Designing a nanobody against a gephyrin-like protein

The starting design is a 119-residue nanobody that meets its target through all three CDR loops and part of its framework. The target is a gephyrin-like protein from Euteleostomi, possibly a single domain of it. Nothing here was measured: every structure and effect comes from a computational prediction.

Target sequence: MQGILDPRPTIIKARLSCDVKLDPRPEYHRCILTWHHQEPLPWAQSTGTQMSSRLMSMRSANGLLMLPPKTEQYVELHKGEVVDVMVIGRL

Starting nanobody: QVQLVESGGGLVQAGGSLRLSCAASGSILDDYIAGWYRQAPGKQRELVAAIFHNGNTLYADSVKGRFTISRDNAKNTVYLQMNSLKPGDTAVYYCNLIQMRGRELTQYWGQGTQVTVSS

Co-folded model of the target and the binder:
Amino acid sequence: MQGILDPRPTIIKARLSCDVKLDPRPEYHRCILTWHHQEPLPWAQSTGTQMSSRLMSMRSANGLLMLPPKTEQYVELHKGEVVDVMVIGRL
Amino acid sequence: QVQLVESGGGLVQAGGSLRLSCAASGSILDDYIAGWYRQAPGKQRELVAAIFHNGNTLYADSVKGRFTISRDNAKNTVYLQMNSLKPGDTAVYYCNLIQMRGRELTQYWGQGTQVTVSS
């Protein structure tokens, strides 16, 4: 069991809030991490997409979504898929 | 395998400057992300600055305009220039390197270097 001295992780797992098409190079998108009631993983919502709610435009990003490079077999990630997020602000 | 060794920490008066270095060795990919984190006693580790493979940078709000992250690819060395230091910058500073091989993400950490800013 961790106490108050446990360091918070710098990279955490989160679920994508929207489908995202991958680029040939790794990409990093600002996002907001939100925990839903009784769900173990937060959801990561990119702040720069048109699919963001108006409330997202008023919040500061607390994460950086880390997207892998596109491959021939893997050109996109879908809503709900687990991804890595770098923590960049208060959670 | 990657190993990171930080240097350049020490005691400095408020308003002073320090330059931290992080020498990386081992199997280093071309598109790694490098960063500096810090942890003060009784506080959580926080991101200070990061530099990405495309040269873009990211800074914590508390250090913007005062700290500069940079990289020398020929030496596999990452730097943090810290100017206008404040007592609140006192912490252990850790170098971090992140590599993605396909979808596999691996992190490496240095042992840390102490920075102490006296008033």

Numbering is sequential along each chain and follows no antibody scheme. CDR1 and CDR2 gather around the target's Tyr28, with CDR2 also reaching Arg25, Pro26, Leu64 and Ile88. CDR3 lies across target Ile11 and the stretch from Met66 to Pro68, while the framework meets target Arg8, Thr10 and Ile88. Each step mutates the nanobody and is compared with the current lead, initially this design.

Step 1. I98G removes a CDR3 side chain that rests against the target's Met66. The mutation is predicted to weaken binding severely and is dropped. No reliable binding arrangement emerges. Glycine probably leaves a hole in the hydrophobic interface, and it may also loosen the base of the loop.

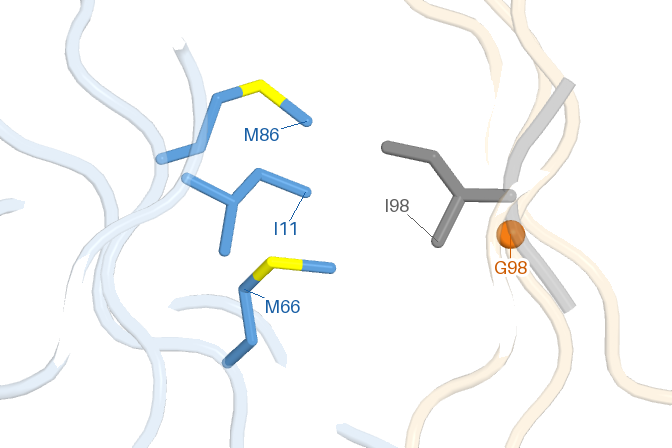
I98G near target Ile11, Met66 and Met86, with the old side chain gray, the new one orange and target residues blue. These views use one predicted model apiece and draw its polar contacts as dashes; the text counts only contacts that most of the models share.

Step 2. L105H replaces a CDR3 leucine touching target Ile11, Met66 and Asp84. It is predicted to be neutral, so the lead stays. Histidine keeps Ile11 and hydrogen-bonds to Asp84 but leaves Met66, as does the nanobody's Ile98. The polar gain may roughly offset the lost hydrophobic contact.

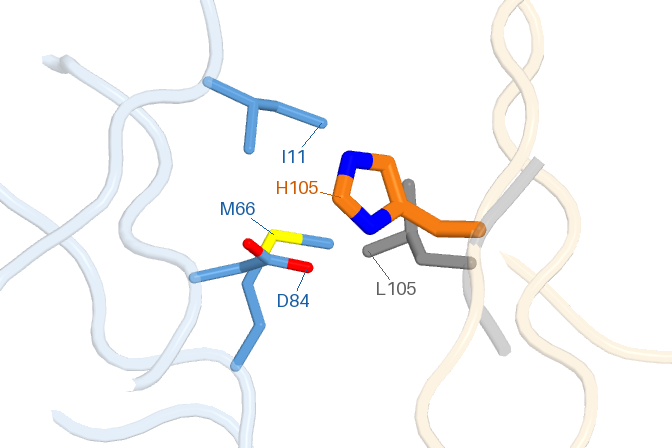
L105H beside target Ile11, Met66 and Asp84.

Step 3. F52E+L105D changes that same leucine and a CDR2 phenylalanine lying against target Tyr28 and Leu64. The pair is predicted to be highly deleterious and is discarded. The nanobody cannot be placed with confidence. Both mutations put charge against nonpolar surface, and an aspartate at 105 could repel target Asp84, so either may be responsible.

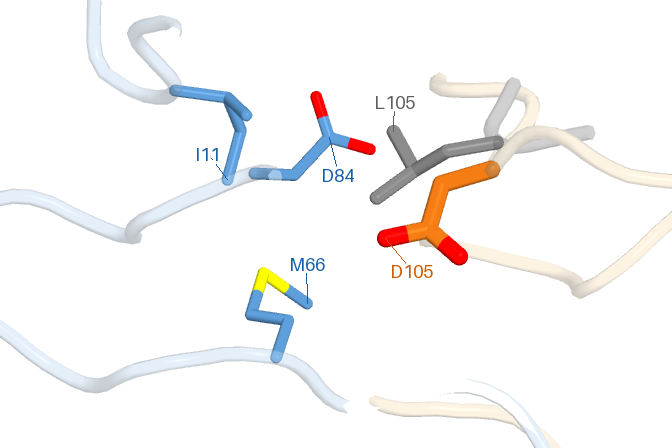
L105D overlaid on the earlier design's pose, with target Ile11, Met66 and Asp84.

Step 4. L58M alters a CDR2 residue in contact with target Ile88. The mutation is predicted to be tolerated, with no real gain, and is not kept. Methionine retains Ile88 and also reaches target Leu64. Its flexibility may cancel the benefit, a reminder that an added contact need not improve a design.

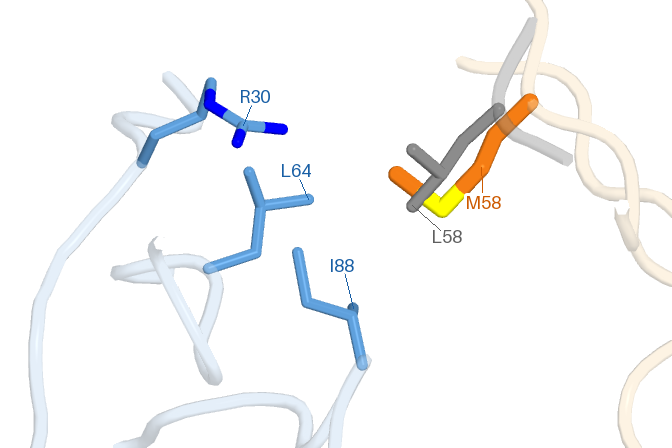
L58M with target Arg30, Leu64 and Ile88.

Step 5. I33L+N56E changes a CDR1 isoleucine touching target Tyr28 and a CDR2 asparagine with no lasting target contact. This variant is predicted to bind more tightly and becomes the current lead. Leu33 stays against Tyr28, and Glu56 has no consistent partner in this model. Elsewhere, the nanobody's Asp30 gains a salt bridge to target Arg25, while its His53 leaves Tyr28. A small resettling of the loops may explain the gain, but neither mutation can be credited alone.

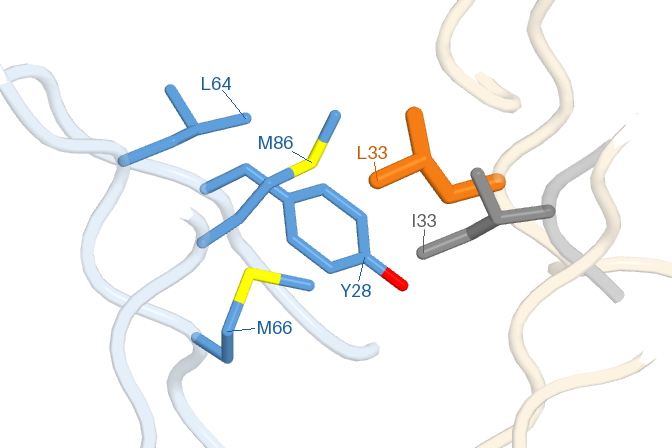
I33L among target Tyr28, Leu64, Met66 and Met86.

Step 6. R103M replaces a CDR3 arginine that touches target Pro68 and forms a salt bridge with target Glu81. The exchange is predicted to be neutral and is not adopted. Methionine keeps Pro68 and adds target Tyr74. The salt bridge thus seems dispensable, at least when nonpolar contact replaces it.

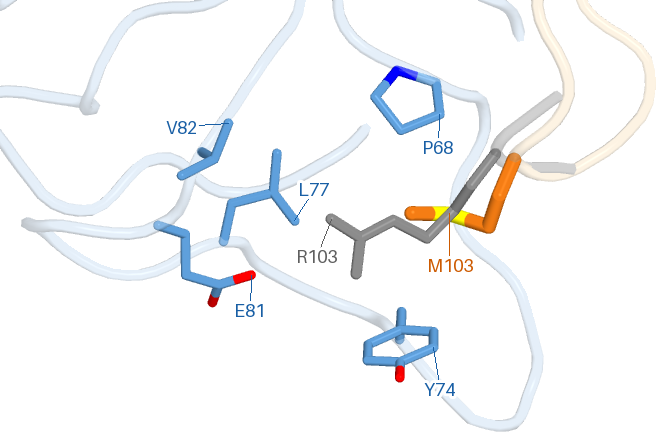
R103M with target Pro68, Tyr74, Leu77, Glu81 and Val82.

Step 7. D31T+L105F mutates a CDR1 aspartate lying against target Pro26 and the leucine that spans target Ile11, Met66 and Asp84. Together they are predicted to weaken binding greatly, and the lead stands. Thr31 makes no lasting contact, Phe105 loses Ile11, and the nanobody shifts. Its Tyr32 picks up new contacts, but the Asp30 bridge to target Arg25 and the Leu33 contact with target Tyr28 disappear. The bulky ring may force the move, although the CDR1 mutation could contribute.

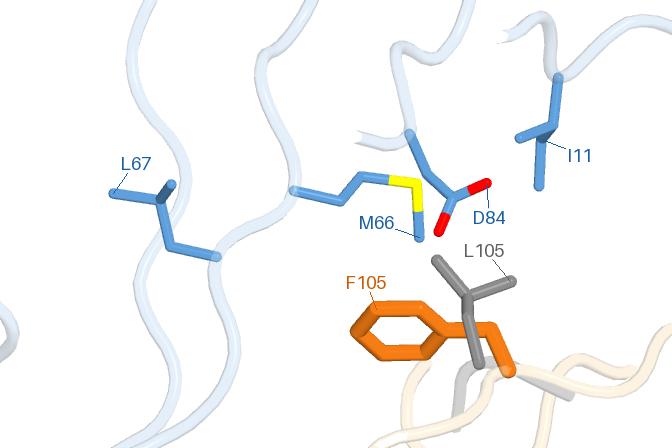
L105F beside target Ile11, Met66, Leu67 and Asp84.

Step 8. F52W+G102Y enlarges the phenylalanine against target Tyr28 and Leu64, along with a CDR3 glycine that only grazes target Pro68 and Pro69. The combination is predicted to be severely damaging and is set aside. The model finds no dependable way to dock it. Either ring might crowd the interface, and the loop may need glycine's flexibility.

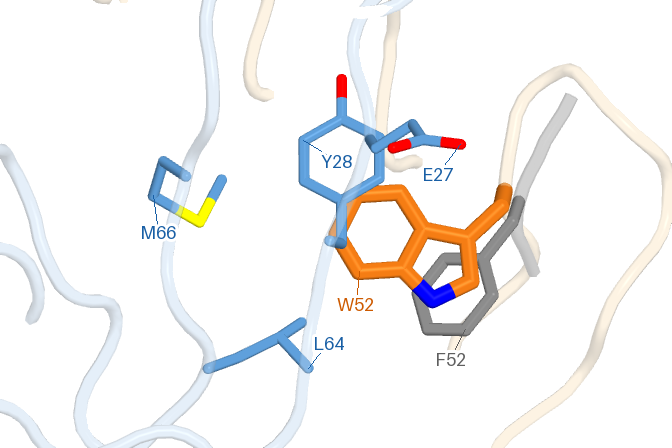
F52W overlaid on the earlier design's pose, with target Glu27, Tyr28, Leu64 and Met66.

Step 9. G102L changes only that glycine at the edge of target Pro68 and Pro69. It is predicted to be deleterious, so glycine stays. Leucine merely brushes those prolines and target Thr71. The nanobody's Arg103 gains a hydrogen bond to target Tyr74, but its Asp30 loses the bridge to Arg25. The added side chain apparently buries little and may distort the loop.

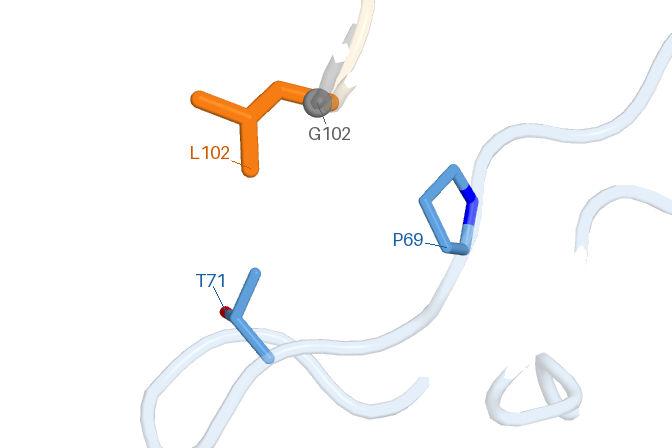
G102L near target Pro69 and Thr71.

Step 10. F52I exchanges the ring touching target Tyr28 and Leu64 for a branched aliphatic side chain. The mutation is predicted to strengthen binding and joins the current lead. Ile52 keeps Tyr28 but loses Leu64 in this model. The nanobody's Leu33, Tyr37 and Ile98 gain contacts with target Met86, Thr10 and Ile11, respectively, though its Met100 leaves Met66. A smaller hydrophobic residue plausibly lets the surrounding surface sit closer.

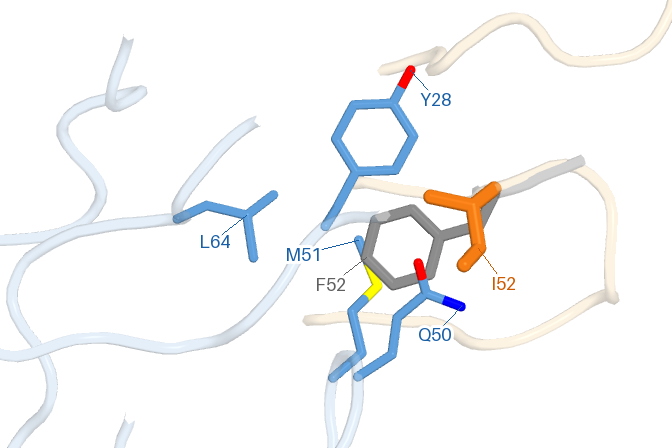
F52I with target Tyr28, Gln50, Met51 and Leu64.

Step 11. D31W+L33T+I98M changes three contact residues: Asp31 touches target Pro26, Leu33 touches Tyr28 and Met86, and Ile98 touches Ile11 and Met66. The variant is predicted to bind more weakly and is dropped. Trp31 adds target Arg25 and Met98 adds target Met86, which Thr33 gives up. A small polar residue at 33 may suit this hydrophobic patch poorly, but the three effects cannot be separated.

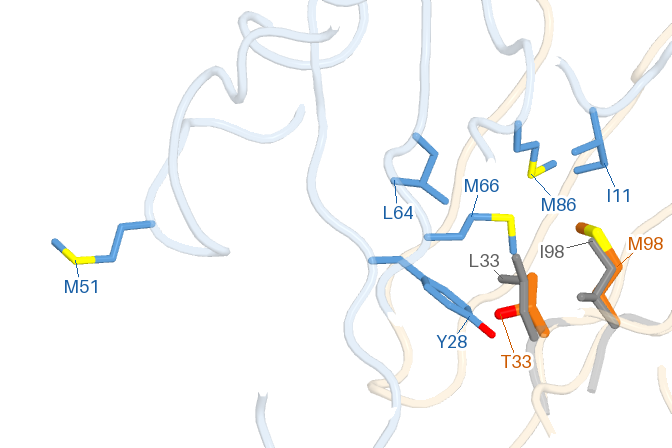
I98M and L33T among target Ile11, Tyr28, Met51, Leu64, Met66 and Met86.

Step 12. L33F+I52V+M100V alters Leu33 and Ile52, both against target Tyr28, and the CDR3 methionine touching target Pro26, Leu67 and Pro68. The set is predicted to be strongly deleterious and is not kept. Phe33 adds target Leu64 and Val52 retains Tyr28, but Val100 reaches only Pro26. The nanobody's Ile98 also loses target Ile11, and its Gln107 loses a hydrogen bond to target Thr10. Valine may be too short at 100, or the ring at 33 may push CDR3 away.

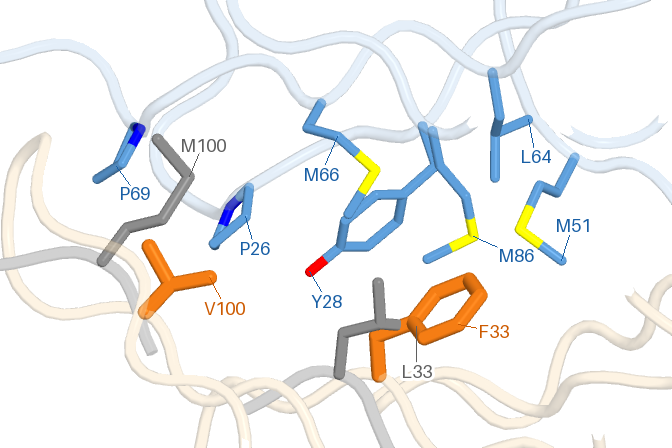
M100V and L33F with target Pro26, Tyr28, Met51, Leu64, Met66, Pro69 and Met86.

Step 13. L58I+M100I+E104I replaces the leucine on target Ile88, the methionine on target Pro26, Leu67 and Pro68, and a CDR3 glutamate without a regular partner. The trio is predicted to be advantageous and becomes the current lead. Ile58 adds target Leu64, and Ile100 trades Leu67 for Tyr28. Ile104 stays clear of the target, while the backbone of the nanobody's Thr57 gains a hydrogen bond to target Arg30. Branched side chains may fit more snugly here, though the credit belongs to the set.

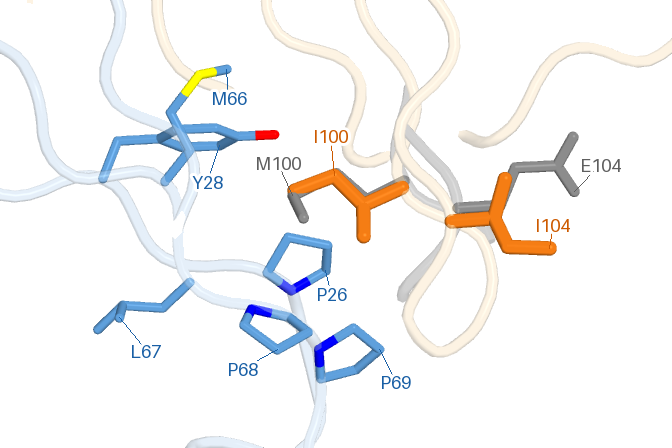
M100I and E104I with target Pro26, Tyr28, Met66, Leu67, Pro68 and Pro69.

Step 14. I28S+I98V shortens a CDR1 isoleucine with no persistent target contact and the isoleucine touching target Ile11 and Met66. The pair is predicted to weaken binding, and the lead is retained. Val98 keeps both partners and Ser28 has none, while the nanobody's Asp31 leaves target Pro26. The contacts explain little; valine may fill its space less fully, or Ile28 may help shape CDR1.

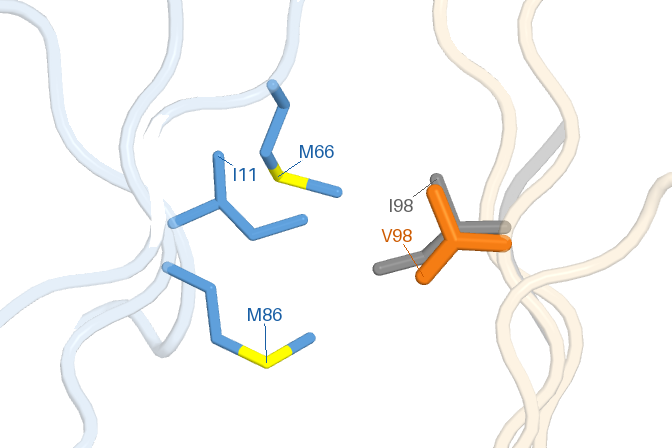
I98V beside target Ile11, Met66 and Met86.

Step 15. I58R+G102R replaces the isoleucine against target Leu64 and Ile88 and the glycine skimming target Pro68 and Pro69. This variant is predicted to bind far more weakly and is discarded. No trustworthy complex results. Arg58 would bring positive charge to a hydrophobic patch near the target's own Arg30, and step 9 already suggests that losing Gly102 is costly.

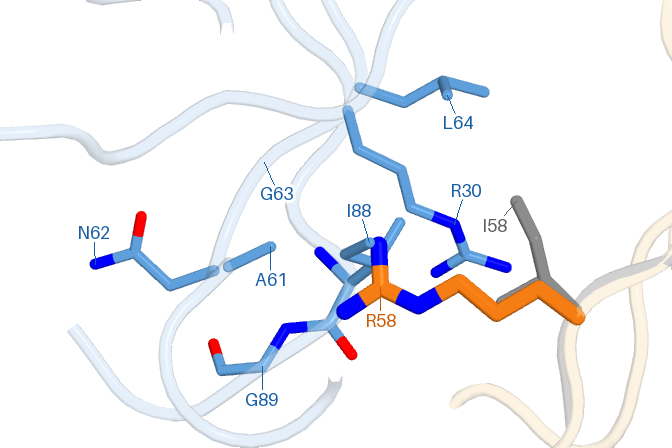
I58R overlaid on the earlier design's pose, with target Arg30, Ala61, Asn62, Gly63, Leu64, Ile88 and Gly89.

Step 16. D30T+I98H changes the aspartate paired with target Arg25 and the isoleucine on target Ile11 and Met66. It is predicted to be very damaging and is not adopted. Thr30 holds Arg25 only through a backbone hydrogen bond. His98 keeps Met66 but exchanges Ile11 for target Pro9 and Met86. A salt bridge present in the lead, between nanobody Glu56 and target Arg30, also disappears. Lost charge pairing and a polar ring in a hydrophobic site could both contribute.

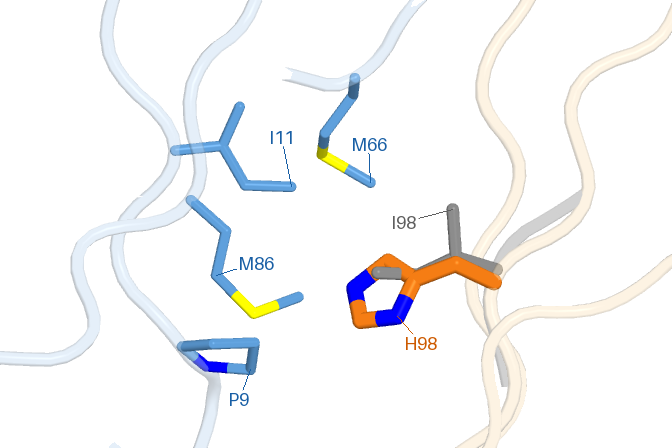
I98H among target Pro9, Ile11, Met66 and Met86.

The best design overall comes from step 13. It carries I33L+F52I+N56E+L58I+M100I+E104I and is predicted to bind far more tightly than the start, with a confidently modelled interface.

Final nanobody: QVQLVESGGGLVQAGGSLRLSCAASGSILDDYLAGWYRQAPGKQRELVAAIIHNGETIYADSVKGRFTISRDNAKNTVYLQMNSLKPGDTAVYYCNLIQIRGRILTQYWGQGTQVTVSS

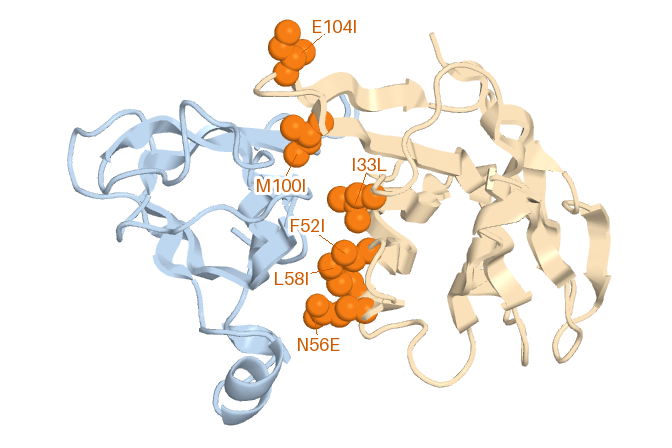
The whole final complex, with the target pale blue, the nanobody pale orange and side chains that differ from the start as orange spheres.

For this target, the predictions favor medium-sized aliphatic side chains across the center of the interface. Nanobody Leu33, Ile52, Ile58 and Ile100 together cover target Pro26, Tyr28, Leu64, Pro68 and Ile88, while Ile98 and Leu105 cover target Ile11 and Met66. The clearest evidence comes from single mutations: isoleucine is preferred to phenylalanine at 52 and to glycine at 98, and glycine to leucine at 102.

Around this center, the favored design pairs acidic residues with target arginines, Asp30 with Arg25 and Glu56 with Arg30. Its Gln44, Arg45 and Gln107 hydrogen-bond to target Arg8 or Thr10, and its His53 to the backbone of target Pro26. There is some latitude, since methionine at 58 or 103 and histidine at 105 are each predicted to be tolerated.

The predictions argue against replacing Ile98 or Gly102. They also disfavor charge at 52, 58 or 105 and large aromatic substitutions at 33, 52 or 105, although those warnings rest on combined mutations and are less certain.